# Nanobody variants against ubiquinol-cytochrome c reductase complex assembly factor 1, isoform 5

Target, ubiquinol-cytochrome c reductase complex assembly factor 1 (isoform 5): MALLVRVLRNQTSISQWVPVCSRLIPVSPTQGQGDRALSRTSQKIKIAALRMYTSCVEKTDFEEFFLRCQMPDTFNSWFLITLLHVWMCLVRMKQEGRSGKYMCRIIVHFMWEDVQQRGRVMGVNPYILKKNMILMTNHFYAAILGYDEGILSDDHGLAAALWRTFFNRKCEDPRHLELLVEYVRKQIQYLDSMNGEDLLLTGEVSWRPLVEKNPQSILKPHSPTYNDEGL
Starting binder, a nanobody and the first baseline: QVQLQESGGGLVQAGGSLRLSCAASGRTDGIYKMAWFRQTPGKEREFVAAILMSSGRTLYADSVKGRLTISRGNAKNTVSLQMNVLKPDDTAVYYCAALAERDGERYRYWGQGTQVTVSS

Predicted structure:
Amino acid sequence: MALLVRVLRNQTSISQWVPVCSRLIPVSPTQGQGDRALSRTSQKIKIAALRMYTSCVEKTDFEEFFLRCQMPDTFNSWFLITLLHVWMCLVRMKQEGRSGKYMCRIIVHFMWEDVQQRGRVMGVNPYILKKNMILMTNHFYAAILGYDEGILSDDHGLAAALWRTFFNRKCEDPRHLELLVEYVRKQIQYLDSMNGEDLLLTGEVSWRPLVEKNPQSILKPHSPTYNDEGL
Amino acid sequence: QVQLQESGGGLVQAGGSLRLSCAASGRTDGIYKMAWFRQTPGKEREFVAAILMSSGRTLYADSVKGRLTISRGNAKNTVSLQMNVLKPDDTAVYYCAALAERDGERYRYWGQGTQVTVSS
Repeated sequence: MALLVRVLRNQTSISQWVPVCSRLIPVSPTQGQGDRALSRTSQKIKIAALRMYTSCVEKTDFEEFFLRCQMPDTFNSWFLITLLHVWMCLVRMKQEGRSGKYMCRIIVHFMWEDVQQRGRVMGVNPYILKKNMILMTNHFYAAILGYDEGILSDDHGLAAALWRTFFNRKCEDPRHLELLVEYVRKQIQYLDSMNGEDLLLTGEVSWRPLVEKNPQSILKPHSPTYNDEGL
Repeated sequence: QVQLQESGGGLVQAGGSLRLSCAASGRTDGIYKMAWFRQTPGKEREFVAAILMSSGRTLYADSVKGRLTISRGNAKNTVSLQMNVLKPDDTAVYYCAALAERDGERYRYWGQGTQVTVSS
């Protein structure tokens, strides 16, 4: 347990995944010019998707979540934090038409490849890992639906989605929910401010910190959520 | 069941120092974070500091930053709180807390507390 976060972070180096990215893009046979142009565009989007996924797992400060949100330092906590950031990226890239939706599929593919690889590095029995991957897949799609509903709602609705999914109904301190609502709102706002063509080209995201040291850097203040009626 | 034993409290003059210690015993498997809280009579417990047992990364309340230092002790599942430049406002009962996860279940444990009194 003492090395879990370090082991998990070291598995997503972009150089480690470049050959996987090449295999995800079918090398066009010598077919027409349009097929080659689509293949090169698809390869650029796959590389951007890898960078965006890598931002979720290498640029996220997981230990801040462990310290501030009473999350245990476990593989499951890492997955829940990663899922939240992947979801925010999906929200942003769905707005970018067909290319953005394609990029979303590739981001999710890289996430599952990375999850499986990290489970192997941690020594999880292959049979147990396969069973857990099925359960995690079901959880992922339920989480995406819940988060999508929550982000379109008021702060109480988003807090309910985070309580149910991010905290797995195990958050007793409403201040942790408020922290996460604020975090999600500012990250979505930050992602919305970024140019879509640049995101399709580079995939780079520099996440805002969990707790801002300078409150003036928050792009959009949210309404107070200390009233927990309906939670 | 986990038992937490605080030690090192006492009376000290303002500007002085104390070192508190806390040791966890019993079923200590799965402890991932330990923390100090304090409470003055008539008020709720307030967070002081926390430390991740795996990495040693720390978090401090703004009111104590720079004066109080949490660290892992020499023994497993032991933490200390070095308290410097103590103020009368630091007078409180100091509680150790430990957070654990075992088999998907989360546990919170509290010590009985140790009194710290800072005189003018």

The structures and the outcomes on this page are all computed; no binding was measured. Residues are numbered sequentially along each chain shown.

1. This variant carried two edits, Lys33→Arg in CDR1 and Arg102→Ile in CDR3. In the baseline, the binder's Lys33 side chain hydrogen-bonded to the backbone of the target's Phe66 and Leu67, while Arg102 had no lasting contact with the target. The Lys33→Arg, Arg102→Ile form of the binder was predicted to grip the target far less tightly, so the baseline stayed as it was. Neither new side chain could be placed reliably. The contacts don't explain the drop, and the pair can't be separated from this result alone.

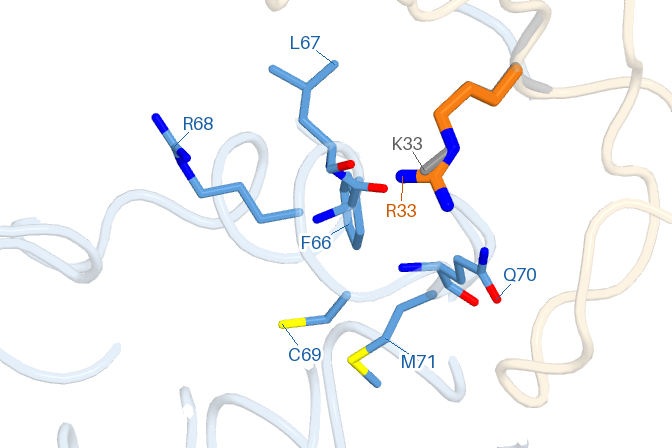
Close-up of Lys33→Arg, with the variant laid onto the earlier design's pose: old side chain gray, new one orange, and target residues blue, including Phe66, Leu67 and Gln70. Dashes in these pictures mark polar contacts in a single prediction; the text follows the consensus of the predictions, so the two can differ.

2. Let's talk about Ser55→Tyr, a single edit in CDR2 of the original baseline. Ser55 was a small polar residue that hydrogen-bonded to the target's Glu63. The exchange was predicted to hurt binding to the target badly, and the baseline was kept. The model gave no trustworthy position for Tyr55, so there were no new contacts to read. Tyr is much larger than Ser, but whether size was the problem here remained open.

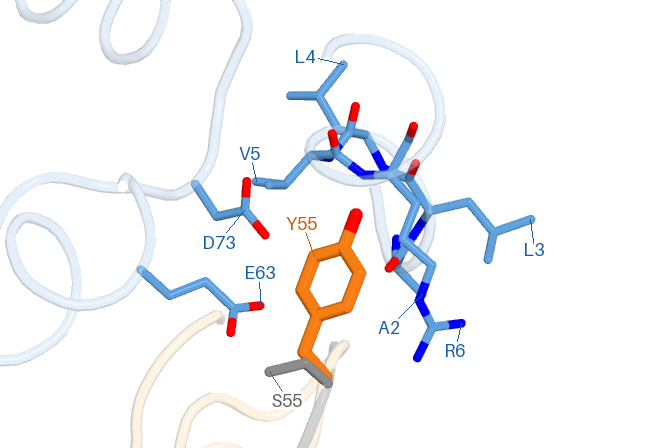
Close-up of Ser55→Tyr, with the variant laid onto the earlier design's pose, near the target's Glu63 and Asp73.

3. Here Lys33→Arg was made by itself. Lys33, in CDR1, hydrogen-bonded through its side chain to the backbone of the target's Phe66 and Leu67. In the Lys33→Arg variant, the binder's predicted hold on the target was stronger, and the edit was carried forward into a new baseline. Arg33 kept both hydrogen bonds and also packed against Gln70. The pose shifted: the binder's Glu105 gained hydrogen bonds to Gln70 and to the backbone of Glu172, and Arg106 moved from Lys170 to Glu172, while Gly104 lost its bond to Lys170. Arg probably helped by keeping the positive charge while offering a larger side chain. The result also suggests that the first variant's trouble came from Arg102→Ile or from the combination, not from Arg33 alone.

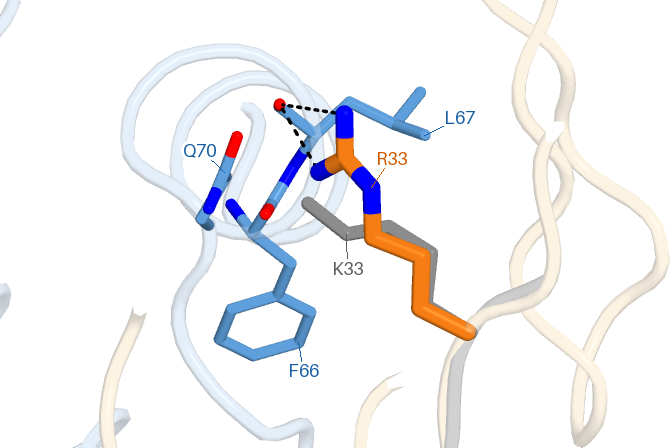
Close-up of Lys33→Arg, with the old binder laid onto the new pose, beside the target's Phe66, Leu67 and Gln70.

4. Arg57→His changed a CDR2 residue surrounded by acidic side chains. Arg57 formed salt bridges with the target's Asp61, Glu63 and Glu64, and packed on Glu63 and Leu67. With Arg57→His in place, predicted binding fell sharply, and the baseline with Arg33 stayed. His57 had no dependable modelled position. The likely reason is charge: His is shorter than Arg and mostly neutral at physiological pH, so it is a poor partner for three acids.

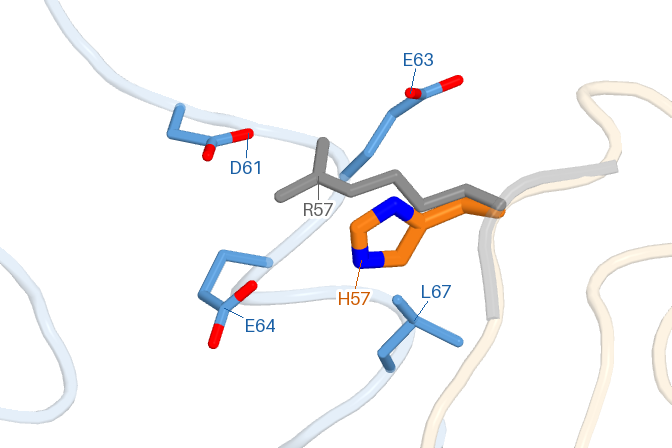
Close-up of Arg57→His, with the variant laid onto the earlier design's pose, among the target's Asp61, Glu63, Glu64 and Leu67.

5. Entry for the Arg57→Asn, Leu59→Arg variant of this binder. Both edits lay in CDR2. Arg57 held the salt bridges to the target's Asp61, Glu63 and Glu64, and Leu59 packed on Leu67 and Arg68. Verdict: a much impaired binder, by prediction, and the baseline was unchanged. Neither Asn57 nor Arg59 settled into a reliable pose. Asn has no charge to offer the acids, and Arg59 would bring a positive charge close to the target's own Arg68. Either could have contributed, and this variant doesn't show which mattered more.

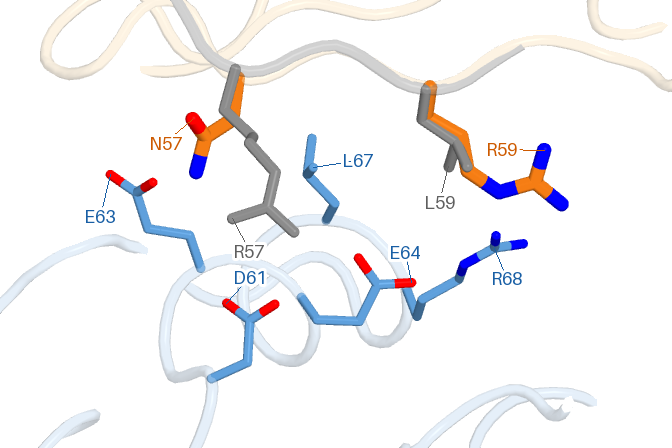
Close-up of Leu59→Arg and Arg57→Asn, with the variant laid onto the earlier design's pose, near the target's Asp61, Glu63, Glu64, Leu67 and Arg68.

6. Gly30→Glu placed an acidic side chain in CDR1, at a position with no lasting contact with the target. The Gly30→Glu form of the binder was predicted to grip the target far less tightly, and the baseline was retained. Glu30 made no steady contact either, but the pose shifted around it. The binder's Arg57 no longer packed on Glu63, Glu101 came away from Pro72, and Glu105 lost its bond to the backbone of Glu172. An extra negative charge may be unwelcome near such an acidic surface, but the contacts only partly account for so large a fall.

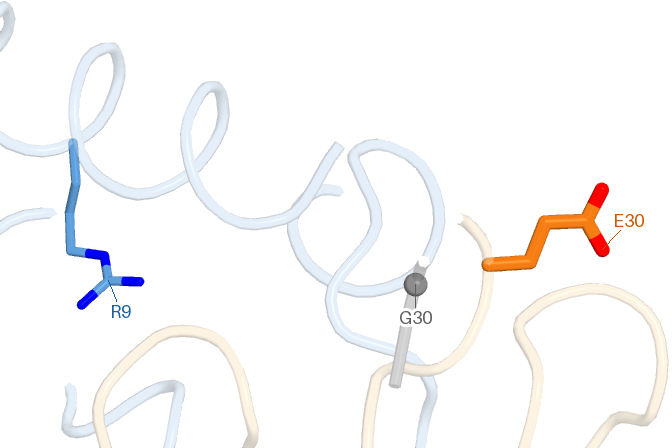
Close-up of Gly30→Glu, with the target's Arg9 drawn.

7. Let's talk about Tyr32→Met in CDR1. In this baseline, Tyr32 packed on the target's Met71 and Pro72, and its side chain hydrogen-bonded to the backbone of Gln70. The edit was predicted to hurt binding to the target severely, so Tyr32 stayed. Met32 packed on Asp73 instead. In the shifted pose, Arg33 exchanged its bond to the backbone of Leu67 for one to Met71, Glu101 left Pro72, and Glu105 lost its bond to Gln70. Met has neither the aromatic ring nor the hydroxyl of Tyr, which probably explains part of the loss.

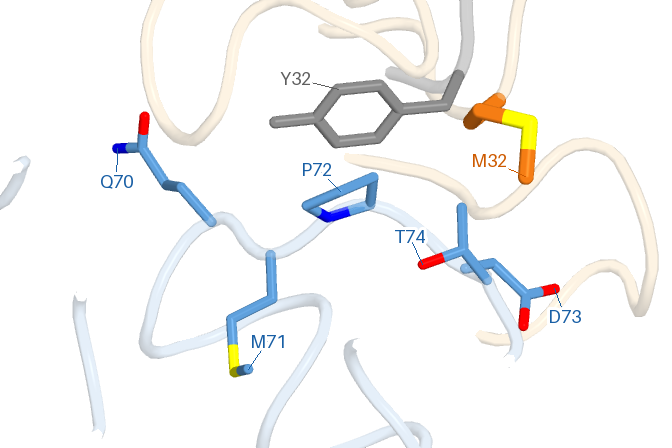
Close-up of Tyr32→Met, near the target's Gln70, Met71, Pro72 and Asp73.

8. Arg57→Ile returned to the charged position in CDR2, where Arg57 bridged to the target's Asp61, Glu63 and Glu64 and packed on Glu63 and Leu67. In the Arg57→Ile variant, the binder's predicted hold on the target was much weaker, and the baseline did not move. No clear placement emerged for Ile57. Ile could in principle pack on Leu67, but it can't form a salt bridge, and the missing charge is the likely cause.

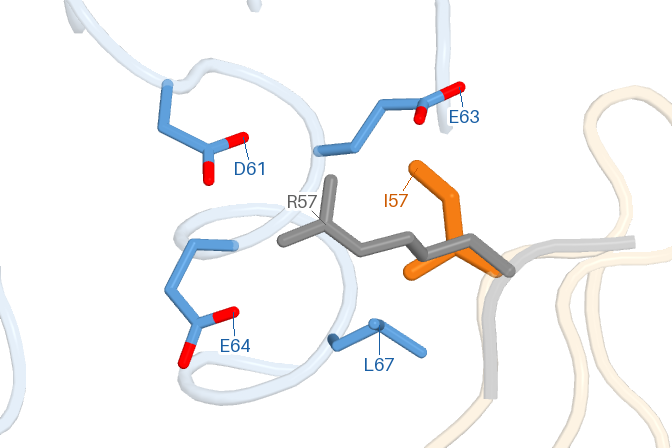
Close-up of Arg57→Ile, with the variant laid onto the earlier design's pose, among the target's Asp61, Glu63, Glu64 and Leu67.

9. Ser55→Tyr in CDR2 was made together with Tyr107→Lys in CDR3, on the baseline containing Arg33. Ser55 hydrogen-bonded to the target's Glu63, and Tyr107 had only a marginal contact with Gln70. With Ser55→Tyr and Tyr107→Lys in place, predicted binding rose, and both edits were carried into the new baseline. Tyr55 packed on Glu63, Phe66 and Asp73, while Lys107 had no steady contact. The gain came despite losses elsewhere: Glu105 gave up its bonds to Gln70 and Glu172, and Arg106 no longer packed on Glu172. The broad aromatic side chain of Tyr55 plausibly helped by covering more of the target than Ser could. Still, Ser55→Tyr had failed by itself in the original binder, so its value seems to depend on context, whether Lys107, Arg33 or both.

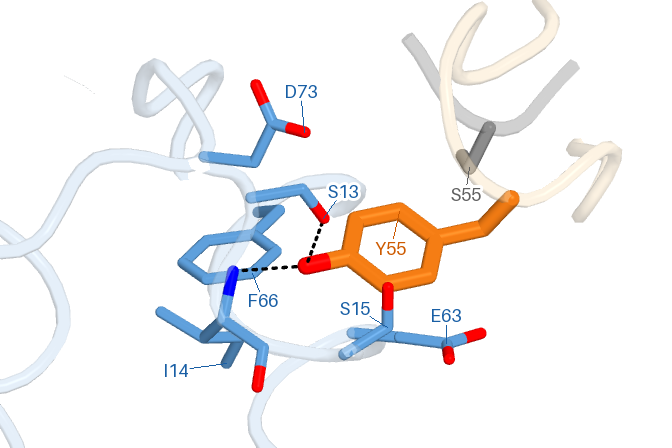
Close-up of Ser55→Tyr, near the target's Glu63, Phe66 and Asp73.

10. Entry for the Tyr32→Phe variant of this binder. Tyr32, in CDR1, packed on the target's Met71 and Pro72 in the new baseline. Verdict: a far poorer binder, by prediction, and the baseline was kept. Phe32 could not be placed with confidence. Phe keeps the ring and loses only the hydroxyl, so the hydroxyl appears to matter. The baseline showed no hydrogen bond from it at this stage, however, so the contacts leave the size of the drop unexplained.

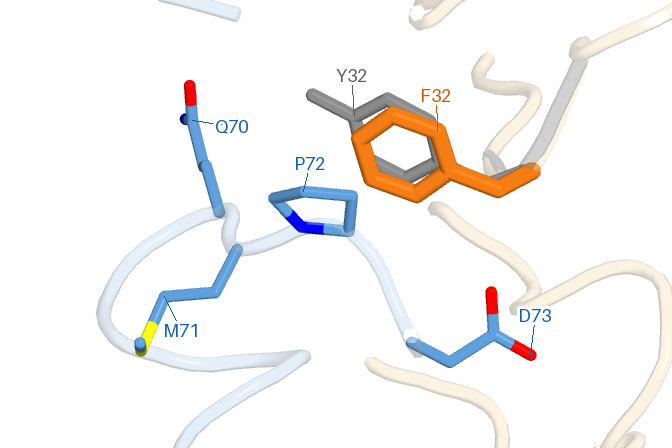
Close-up of Tyr32→Phe, with the variant laid onto the earlier design's pose, near the target's Gln70, Met71, Pro72 and Asp73.

11. Leu52→Thr in CDR2 was paired with Leu99→Thr in CDR3. Leu52 packed on the target's Glu63, Phe66 and Leu67, and Leu99 on Gln70 and Leu231. The Leu52→Thr, Leu99→Thr form of the binder was predicted to grip the target far less tightly, so both Leu residues stayed. The binder took up a different pose, with Thr52 against Gln95 and Thr99 touching only Leu231. Thr is smaller and more polar than Leu, which probably weakened the greasy contacts, though the share of each edit is unknown.

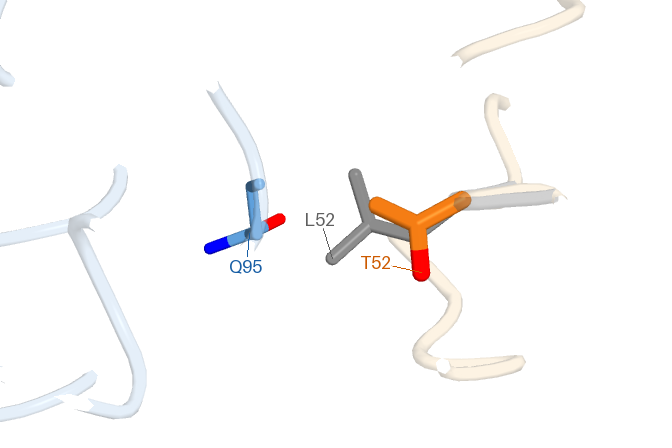
Close-up of Leu52→Thr, with the old binder laid onto the new pose, near the target's Gln95.

12. Let's talk about Arg33→Pro in CDR1 with Leu59→Met in CDR2. Arg33 hydrogen-bonded to the backbone of the target's Leu67 and packed on Gln70, and Leu59 packed on Leu67. Together the edits were predicted to hurt binding to the target greatly, and the baseline stood. Pro33 made only faint contact with Met71, Pro72 and Asp73, while Met59 packed on Leu67 and Arg68. Leu99 gained Met71, but Tyr32 lost both Met71 and Pro72. Pro can't supply the charged, hydrogen-bonding side chain of Arg, a likely factor, though Met59 can't be cleared.

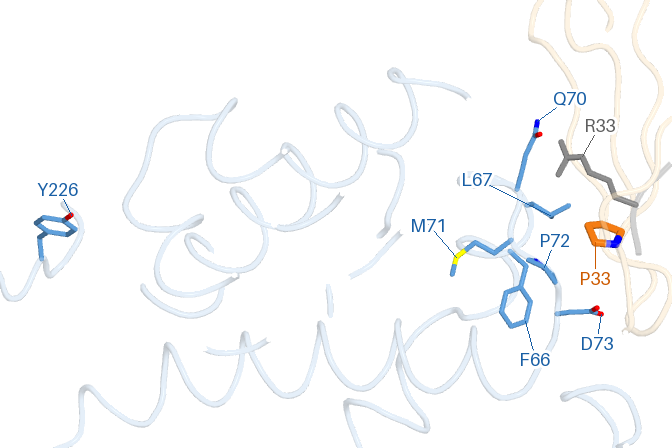
Close-up of Arg33→Pro, near the target's Leu67, Gln70, Met71, Pro72 and Asp73.

13. Two CDR3 edits were combined here, Leu99→Glu and Arg108→Leu. Leu99 packed on the target's Gln70 and Leu231, and Arg108 also lay against Leu231. In the Leu99→Glu, Arg108→Leu variant, the binder's predicted hold on the target was much weaker, and neither edit was kept. Neither new residue had a dependable pose. A charged Glu is a poor substitute for Leu against the greasy Leu231, which may have contributed, but the effect of Arg108→Leu was not isolated.

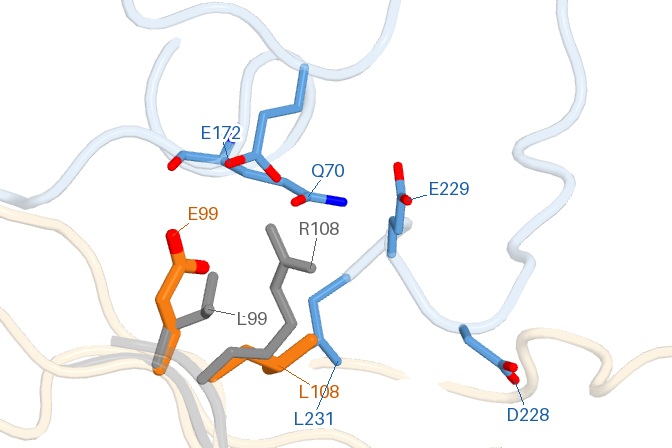
Close-up of Arg108→Leu and Leu99→Glu, with the variant laid onto the earlier design's pose, near the target's Gln70, Asp228, Glu229 and Leu231.

14. Tyr32→Arg put a positive charge in CDR1 where Tyr32 had packed on the target's Met71 and Pro72. With Tyr32→Arg in place, predicted binding fell steeply, and the baseline remained. Arg32 found no well-defined position. Arg is long and charged and has no aromatic ring, so it probably couldn't replace Tyr against Met71 and Pro72.

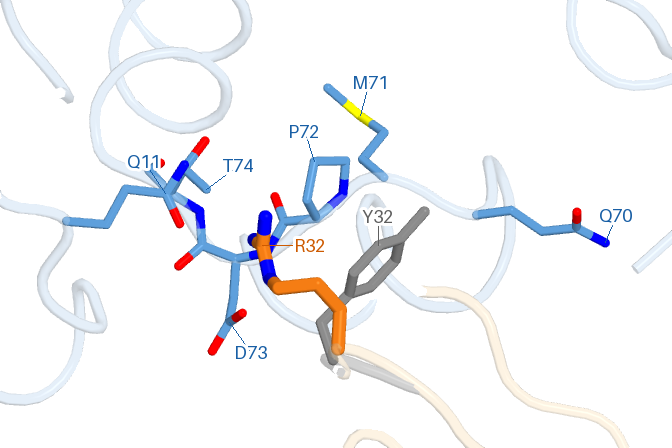
Close-up of Tyr32→Arg, with the variant laid onto the earlier design's pose, near the target's Gln70, Met71, Pro72 and Asp73.

15. Entry for the Leu59→Tyr variant of this binder. Leu59, in CDR2, packed on the target's Leu67. Verdict: a strongly impaired binder, by prediction, with Leu59 retained in the baseline. Tyr59 was not placed reliably. Tyr is bulkier and more polar than Leu, and the space beside Leu67 may not accommodate it.

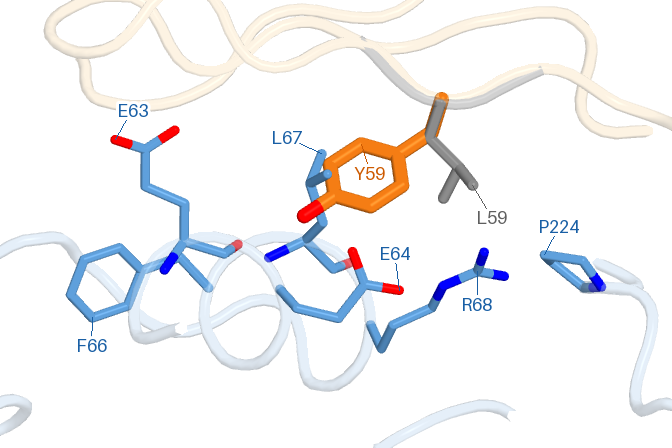
Close-up of Leu59→Tyr, with the variant laid onto the earlier design's pose, near the target's Phe66, Leu67 and Arg68.

16. Leu52→Phe exchanged one greasy CDR2 residue for a larger one. Leu52 packed on the target's Glu63, Phe66 and Leu67. The Leu52→Phe form of the binder was predicted to grip the target far less tightly, and the baseline kept Leu52. Phe52 had no reliable pose. Since Phe is also greasy, its extra bulk is the likelier problem.

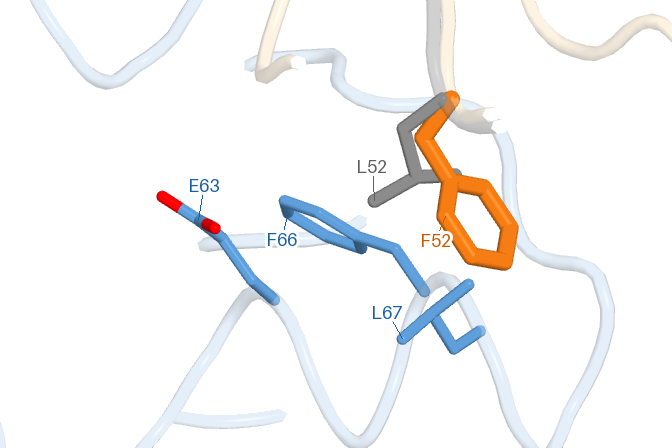
Close-up of Leu52→Phe, with the variant laid onto the earlier design's pose, near the target's Glu63, Phe66 and Leu67.

The best design overall was the baseline from paragraph 9, which differs from the starting binder by Lys33→Arg, Ser55→Tyr and Tyr107→Lys. It was predicted to bind far better than the start.

Final binder: QVQLQESGGGLVQAGGSLRLSCAASGRTDGIYRMAWFRQTPGKEREFVAAILMSYGRTLYADSVKGRLTISRGNAKNTVSLQMNVLKPDDTAVYYCAALAERDGERKRYWGQGTQVTVSS

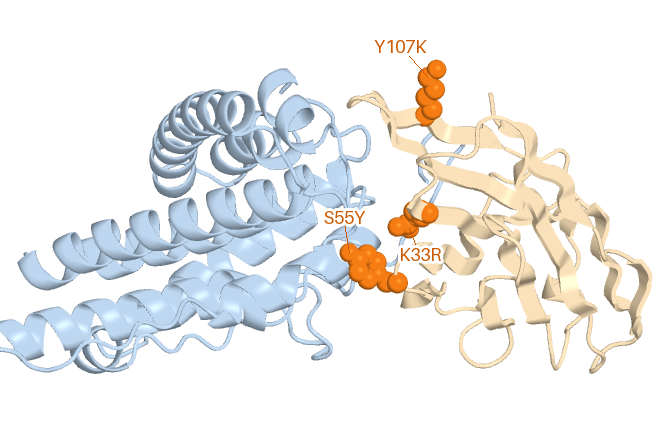
The whole final complex, with the target pale blue, the binder pale orange, and the side chains that differ from the start shown as orange spheres.

## What this target wants from a binder

The predictions favor a positive charge at the centre of CDR2. Arg57 faced the target's Asp61, Glu63 and Glu64, and His, Ile and, in a pair, Asn all fared far worse there. Position 33 also favored Arg, which improved on Lys by itself; Pro did badly, though alongside another edit. Adding an acid at position 30 was strongly disfavored.

Around the target's Phe66 and Leu67, the predictions favor Leu at positions 52 and 59. Phe52 and Tyr59 each failed alone, which advises against larger aromatic residues. Thr52, Arg59 and Met59 failed only in combinations, so the evidence against them is weaker. Leu99 appears to suit the target's Leu231, but Thr and Glu there were also tried only in pairs.

Position 32 favors Tyr, facing Met71 and Pro72. Met, Arg and even Phe were all predicted to be far worse, so both ring and hydroxyl seem worth keeping. Tyr55 is worth using with Arg33 and Lys107 present, where it covered Glu63, Phe66 and Asp73, but not as a stand-alone edit to the original binder. Residues without target contacts also deserve care: Gly30→Glu was costly, and Arg102→Ile remains under suspicion.